User: The target is a DUF6673 domain-containing protein from Ruminococcus.

Target sequence: MVINGVNLPDIDVADALVMERYEHAHDNVAKAMNDLQPEGKRQSELIRAQCTAVFNFFDEVFGDGTAKKVFGETVNLTTCINAYEDVIKAVNAFGSKLGSMYKSRAIAMNNNHRGKRHKQYNHYKKTLKPATK

Starting binder: MSLREKFKKLIAYMDLRMELATVMIILVEVIEENGPAEEAEKLYDKAEEIADEIIEKFGDEMDEEDKESLKEARKETKELYEEYIKEKKQ

Co-folded model of the target and the binder:
Amino acid sequence: MVINGVNLPDIDVADALVMERYEHAHDNVAKAMNDLQPEGKRQSELIRAQCTAVFNFFDEVFGDGTAKKVFGETVNLTTCINAYEDVIKAVNAFGSKLGSMYKSRAIAMNNNHRGKRHKQYNHYKKTLKPATK
Amino acid sequence: MSLREKFKKLIAYMDLRMELATVMIILVEVIEENGPAEEAEKLYDKAEEIADEIIEKFGDEMDEEDKESLKEARKETKELYEEYIKEKKQ
């Protein structure tokens, strides 16, 4: 995929390790934004904090040094948000053929590891909450 | 809308899209393992509930690519689920 004019690997939505990194990286962005207290901060501090959350996202999903490759020395919130959004769109587009891709994954898992799916389902049920506004 | 508010909205959108994908994966796995119809129904109902929430909260900000990706995922899941429920009734 091309993000901010830089070629990055496609995200393999059928690979469990890849998706665990993507999900964990998302959780860290959400935590950083929830922890960010805007009161008493200068605009430059808020820009840096939010861009840092995006830099960490790119480094976690694609590997160390990725944010430096994509953004260089630039700390621009518009650029960061647009790049973050473009990754989300790419992952959603790769998942748009949900039935056939998940069938192939389910067939492979059925041959090897049935128990893991039940474990993921039980964890999901425990962590389900109403969407935060 | 400020950039900070746009970013927070985008994070919330991503969270719901990930939750939807997870529920759809589990539904497909239940169907592939010939699981209980009641379990498949709960998962399908949950998936539709999340998809409706995405459209309600973010529909005005979604571009055509995002709308199409959601529409495709819902269509494929619905067709798979409905065929499974018909099979279970036989």
């Amino acid at each position: 995929m091309v993000i901010n004019g830089v070629n990055l690997p496609d995200i393999d939505v059928a690979d469990a390790l890849v998706m665990e990194r993507y999900e964990h990286a998302h959780d860290n962005v959400a935590k950083a934004m929830n922890d960010l207290q805007p009161e008493g901060k200068r605009q430059s501090e808020l820009i840096r904090a939010q861009c840092t959350a995006v830099f960490n996202f790119f480094d976690e999903v694609f590997g160390d040094g990725t944010a430096k490759k994509v953004f260089g020395e630039t700390v621009n919130l518009t650029t960061c948000i647009n790049a973050y959004e473009d990754v989300i769109k790419a992952v959603n587009a790769f998942g748009s053929k949900l039935g056939s891709m998940y069938k192939s994954r389910a067939i492979a898992m059925n041959n090897n590891h049935r128990g893991k799916r039940h474990k993921q389902y039980n964890h999901y049920k425990k962590t389900l909450k109403p969407a935060t506004k | 809308m400020s950039l900070r508010e746009k970013f927070k909205k985008l994070i919330a959108y991503m969270d719901l899209r990930m939750e939807l994908a997870t529920v759809m994966i589990i539904l497909v796995e239940v169907i592939e393992e010939n699981g209980p119809a009641e379990e498949a129904e709960k998962l399908y109902d949950k998936a539709e509930e999340i998809a409706d929430e995405i459209i309600e909260k973010f529909g005005d900000e979604m571009d055509e690519e995002d709308k199409e990706s959601l529409k495709e995922a819902r269509k494929e899941t619905k067709e798979l689920y409905e065929e499974y429920i018909k099979e279970k009734k036989q």

Model: Every structure here is a computed model, so each effect on binding is a prediction rather than a measurement.

User: Is the binder with methionine in place of Asp66, valine in place of Ser69 and phenylalanine in place of Glu83 predicted to improve on the start?

Model: Yes, an improvement, and it becomes the running best. All three mutations make the binder's third helix more hydrophobic. Val69 settles against target Asn92 and Ala93, which serine only grazed. Phe83 reaches target Ile107, Asn110 and Asn111, where glutamate had no steady contact, and Met66 keeps the contact with target Lys89. The backbone of binder Ile31 also gains a hydrogen bond to target Asn110. Added packing probably helps, though no single mutation can be credited.

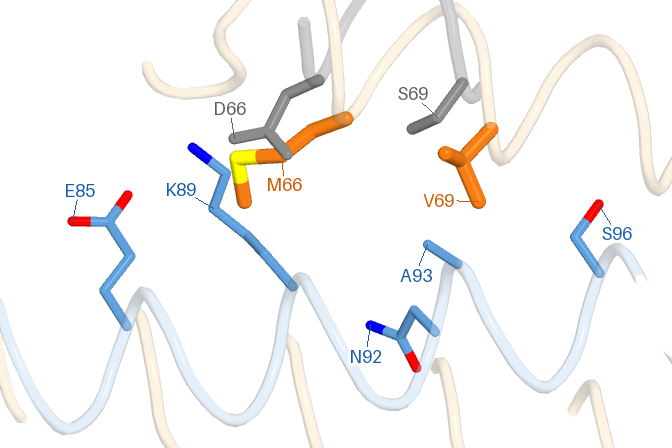
Val69 and Met66 (orange) replace serine and aspartate (gray) near target Lys89, Asn92 and Ala93 (blue). In every panel, a dashed line is a polar contact in that particular model; the text goes by what most predictions agree on, which may be fewer bonds.

User: Is predicted binding worse or better with asparagine in place of both Glu32 and Asp63, and phenylalanine in place of Leu80?

Model: Much worse. Glu32 and Asp63 formed salt bridges with target Arg105 and Lys89, and the neutral asparagines barely reach those partners. Phe80 rests on target Ala106 instead of Lys103. Losing two charge pairs is a plausible cause.

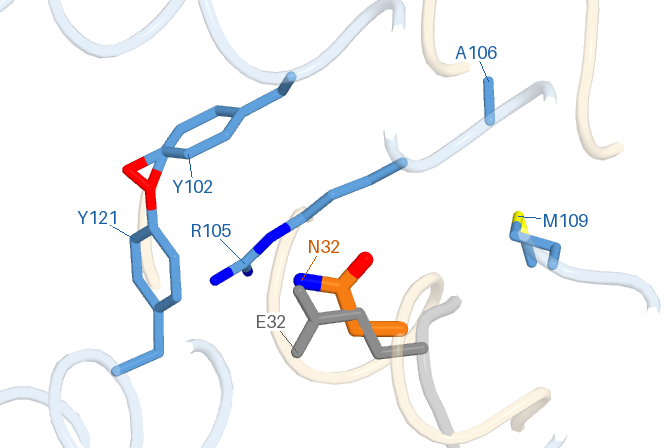
Asparagine replaces Glu32 near target Arg105, Ala106 and Met109.

User: Do tyrosine in place of Phe7, leucine in place of Ile31 and asparagine in place of Glu33 strengthen or weaken the modelled complex?

Model: They weaken it greatly. Phe7, in the first helix, sits among target Val29, Met33, Gln50, Val54, Ile81 and Tyr84. Tyrosine keeps those neighbors and hydrogen-bonds to the Gln50 backbone, but its hydroxyl may be costly in so greasy a pocket. Leu31 loses the bond to target Asn110, another suspect, while Asn33 only brushes target Arg114.

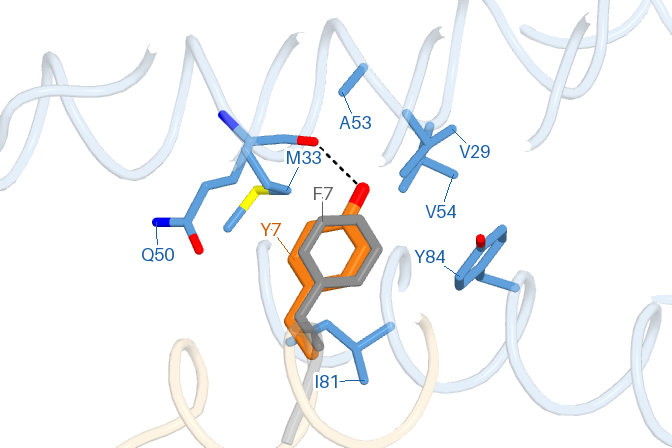
Tyrosine replaces Phe7 among target Val29, Met33, Gln50, Val54, Ile81 and Tyr84.

User: With isoleucine in place of Leu10, phenylalanine in place of Met14 and asparagine in place of Asp15, is the mutant predicted to be a poorer binder than the running best?

Model: Yes, a poorer binder. Ile10 loses target Ile88 and Phe14 loses target Tyr84, while Asn15 keeps the hydrogen bond to target His26. A rigid ring may fit this stretch less well than flexible methionine.

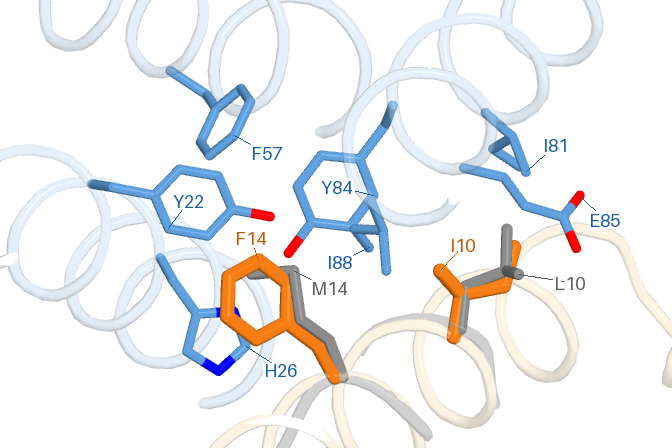
Phe14 and Ile10 replace methionine and leucine near target Tyr22, His26, Tyr84 and Ile88.

User: What is your estimate for valine in place of Met14, leucine in place of Arg17 and serine in place of Glu33: is binding strengthened, weakened or preserved?

Model: Weakened, by this prediction. Methionine spanned target Tyr22, His26, Tyr84 and Ile88, but the shorter valine reaches only His26 and Ile88. Leu17 hardly meets target Asn92, on which arginine rested, and Ser33 adds only glancing contacts. The thinner packing probably matters.

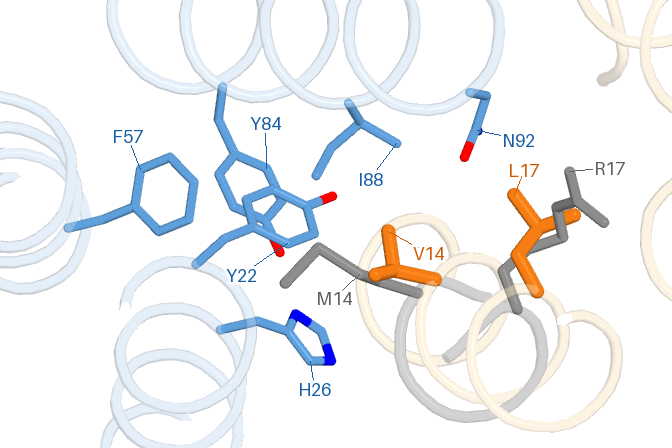
Val14 and Leu17 replace methionine and arginine near target Tyr22, His26, Tyr84, Ile88 and Asn92.

User: Is valine in place of both Leu10 and Ile31 predicted to improve on the running best?

Model: No, it is roughly equal, so neither mutation is kept. Val10 holds target Tyr84 and Glu85 but gives up Ile88. Val31 keeps the backbone bond to target Asn110 and adds contact with Ala106. Since Ile10 lost Ile88 too, that loss alone seems unlikely to explain the earlier setback.

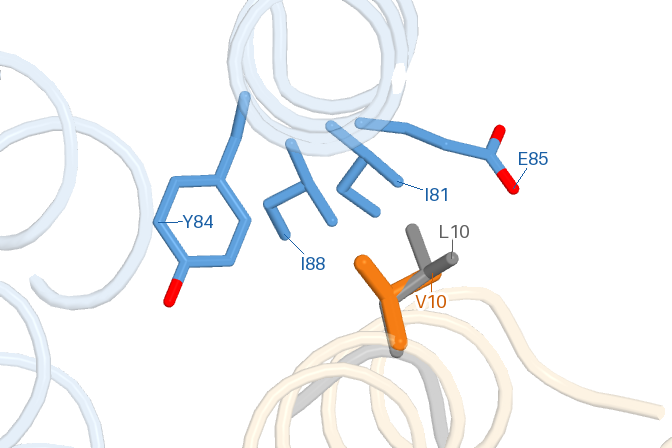
Valine replaces Leu10 near target Tyr84, Glu85 and Ile88.

User: Is binding expected to be worse or better with lysine in place of Arg17, aspartate in place of Glu65 and isoleucine in place of Glu72?

Model: Worse. Lys17 still rests on target Asn92, and position 72 only skims target Ser96 either way. The clearest change is at 65, where glutamate formed a salt bridge with target Lys89. Aspartate, one carbon shorter, apparently cannot reach it.

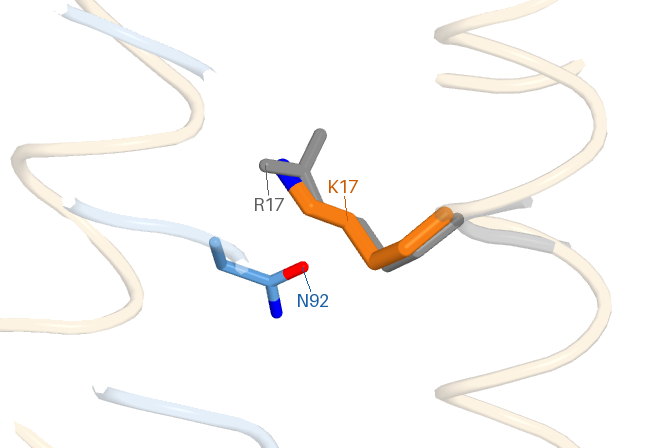
Lysine replaces Arg17 beside target Asn92.

User: Do histidine in place of Lys8, serine in place of Tyr13 and tyrosine in place of Met66 strengthen or weaken the predicted complex?

Model: They weaken it sharply, and the binder shifts on the target. His8 still touches target Met33, but Ser13 loses tyrosine's contact with target Ile88, and Tyr66 lies against target Asn92 instead of Lys89. Binder Ile31 also loses its bond to target Asn110. Removing one large ring and adding another may upset the fit.

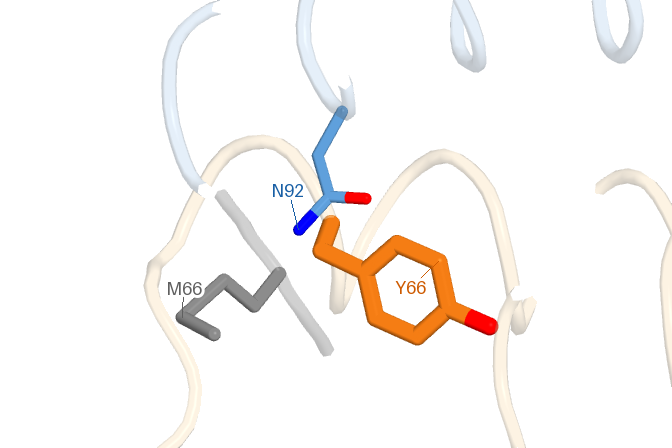
Tyrosine replaces Met66 beside target Asn92, with the old binder laid onto the new pose.

User: With serine in place of Leu10 and histidine in place of Arg17, is the mutant a poorer binder in the model?

Model: Yes, far poorer, with no reliable placement on the target, so new contacts cannot be read. Leu10 covered target Tyr84, Glu85 and Ile88, and a small polar serine would probably leave that surface bare. Histidine might also disturb the contact with target Asn92.

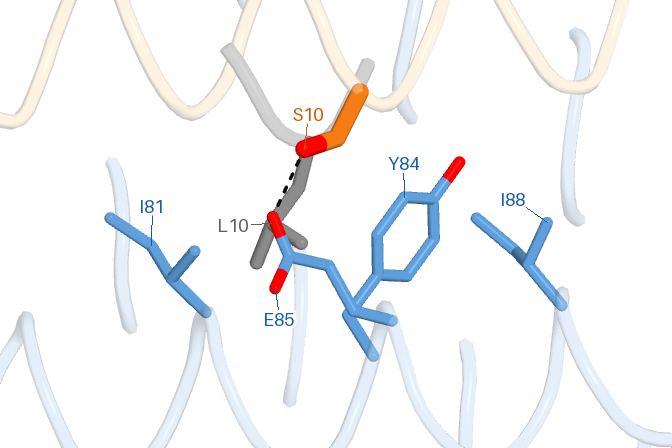
Serine replaces Leu10 near target Tyr84, Glu85 and Ile88.

User: Would you estimate that tyrosine in place of Ile31 and serine in place of Asp63 strengthen, weaken or preserve binding?

Model: They weaken it substantially, by this prediction. Tyr31 keeps the bond to target Asn110 and adds packing on Ala106, Ile107 and Asn110, but binder Phe83 and Tyr84 lose their hold on Asn110, perhaps crowded out. Ser63, in a loop, also gives up the salt bridge with target Lys89.

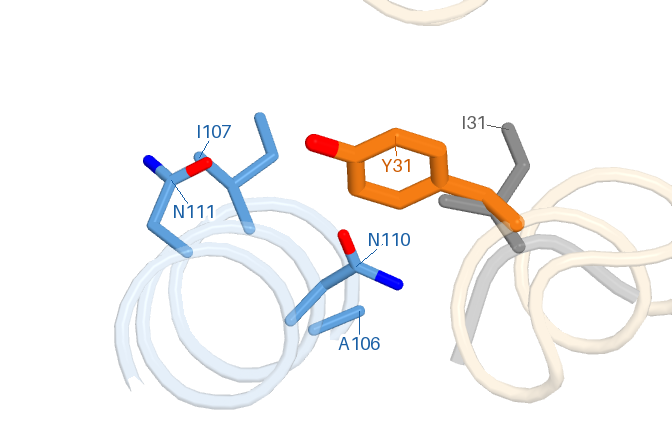
Tyrosine replaces Ile31 near target Ala106, Ile107 and Asn110.

User: Is the mutant with leucine in place of Val28 and arginine in place of Asp63 a predicted improvement?

Model: No, a large step backward. Leu28 rests on target Tyr102 as valine did. Arg63 forms salt bridges with target Glu85 and Asp86, but puts a positive charge beside Lys89, aspartate's former partner. Asparagine, serine and arginine at 63 all accompany large losses, suggesting that the pairing with Lys89 matters, although none is tested alone.

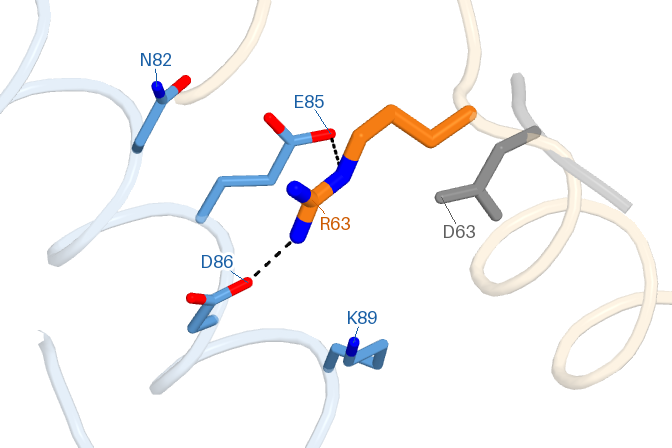
Arginine replaces Asp63 near target Glu85, Asp86 and Lys89.

User: Is modelled binding worse or better with glutamate in place of Leu3, asparagine in place of Arg4 and alanine in place of Asp15?

Model: Far worse, and no trustworthy pose emerges. Leu3 lay against target Leu77 and Ile81, Arg4 against target Pro38 and Gln50, and Asp15 hydrogen-bonded to target His26. Alanine cannot make that side-chain bond, and glutamate may suit the hydrophobic patch poorly, but the effects cannot be separated.

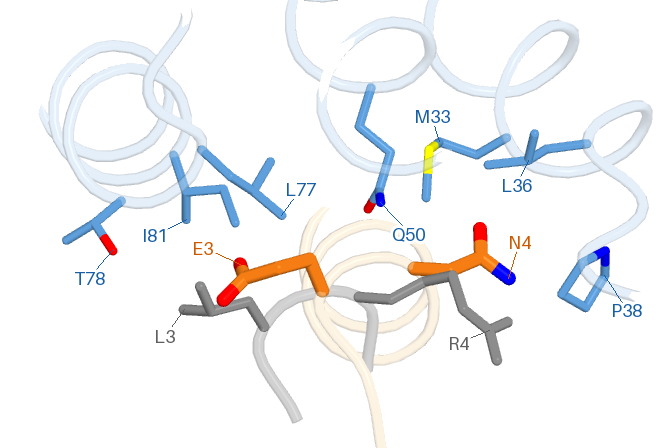
Asn4 and Glu3 replace arginine and leucine near target Pro38, Gln50, Leu77 and Ile81, with the mutant laid onto the earlier pose.

User: Do serine in place of Arg4 and histidine in place of the binder's Tyr84 strengthen or weaken the complex?

Model: They are predicted to do neither, and are not carried forward. Ser4 trades packing on target Pro38 and Gln50 for a hydrogen bond to Gln50. His84 only grazes target Asn110, where tyrosine sat closely. Neither original side chain appears essential.

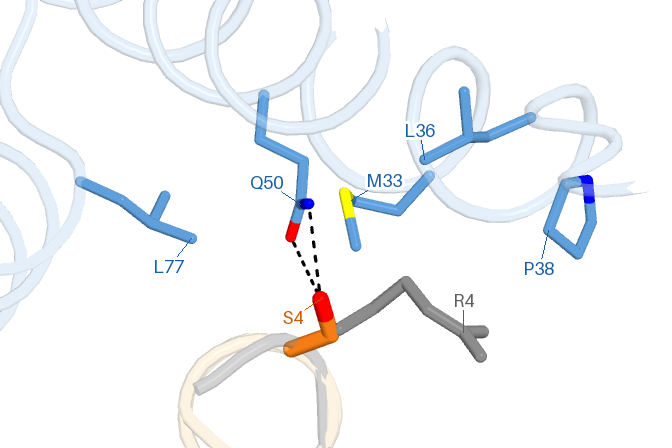
Serine replaces Arg4 near target Pro38 and Gln50.

User: With alanine in place of Lys8, arginine in place of Met14 and aspartate in place of Glu72, is the mutant expected to bind more poorly?

Model: Yes, much more poorly, and its position on the target is uncertain. Lys8 lay on target Met33, while Glu72 had little contact. Arginine brings a charge to methionine's largely hydrophobic site among target Tyr22, His26, Tyr84 and Ile88, which makes it the likeliest cause.

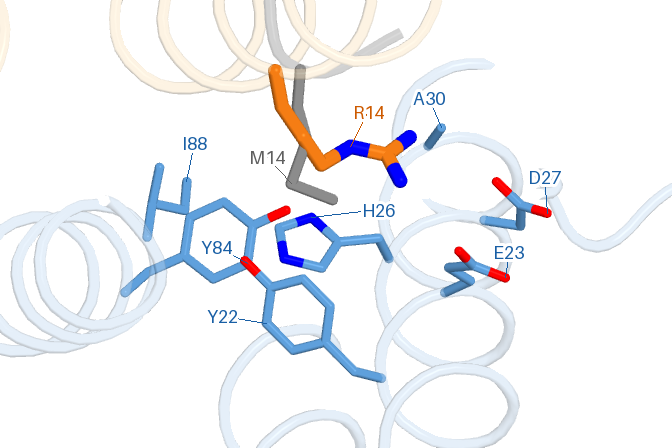
Arginine replaces Met14 near target Tyr22, His26, Tyr84 and Ile88.

User: By your estimate, do histidine in place of Arg17 and tyrosine in place of Gln90 strengthen, weaken or preserve binding?

Model: They preserve it, by this prediction, and the running best stands. His17 rests on target Asn92 as arginine did. Gln90 only brushed target Arg114, and tyrosine makes no steady contact. With His17 tolerated here, Ser10 is the likelier reason their shared mutant fared badly.

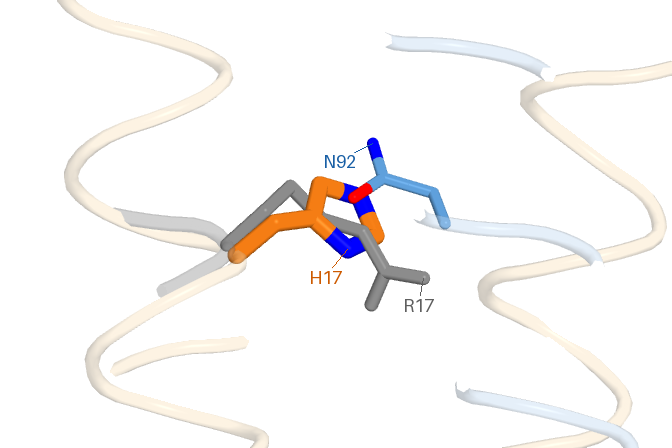
Histidine replaces Arg17 beside target Asn92.

User: Are lysine in place of Leu3 and proline in place of Glu76 predicted to improve on the running best?

Model: Yes, and both are kept. Lys3 still lies on target Leu77 and Ile81, presumably through its long carbon chain. Pro76, in the third helix, gives up a hydrogen bond to target Ser100 and a salt bridge with Lys103, but packs against both and against Gly99. Binder Val69 gains a backbone hydrogen bond to target Ser96, and binder Leu80 reaches target Ala106. Proline often strains helices, yet here it may let the two surfaces sit closer, though its share of the gain is not isolated.

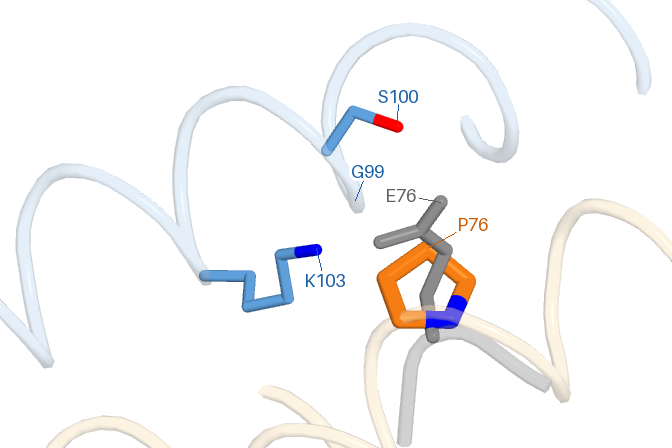
Proline replaces Glu76 against target Gly99, Ser100 and Lys103.

User: Which design is best overall?

Model: That last mutant, which carries Lys3, Met66, Val69, Pro76 and Phe83. It is predicted to bind better than the start, with a confidently modelled interface.

Final binder: MSKREKFKKLIAYMDLRMELATVMIILVEVIEENGPAEEAEKLYDKAEEIADEIIEKFGDEMDEEMKEVLKEARKPTKELYEFYIKEKKQ

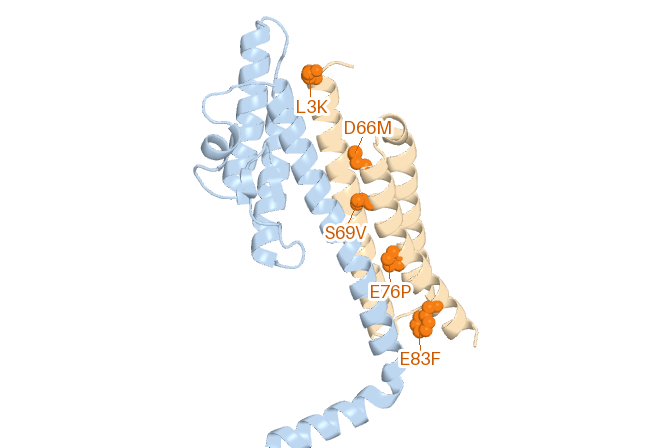
The whole final complex shows the target in pale blue, the binder in pale orange and the side chains that differ from the start as orange spheres.

User: What does this target want from a binder?

Model: Most mutations come in groups, so these preferences are inferences. On the first helix, the predictions favor phenylalanine at 7 in the pocket around target Val29, Met33 and Val54, an aliphatic side chain at 10 against target Tyr84, and methionine at 14 between target Tyr22 and Ile88. They also favor a hydrogen-bonding partner at 15 for target His26, and isoleucine or valine at 31, whose backbone bonds to target Asn110.

On the third helix they favor nonpolar packing: Met66 on target Lys89, Val69 on Asn92 and Ala93, Pro76 on Gly99 and Ser100, and Phe83 on Ile107 and Asn110. Acidic side chains at 32 and 63 suit target Arg105 and Lys89. Binder positions 4, 17, 84 and 90 allow some variation.

The predictions argue against adding polarity or charge at 7, 10 or 14, placing large rings at 31 or 66, shortening Glu65, and removing the negative charge at 63, even when the replacement makes new contacts.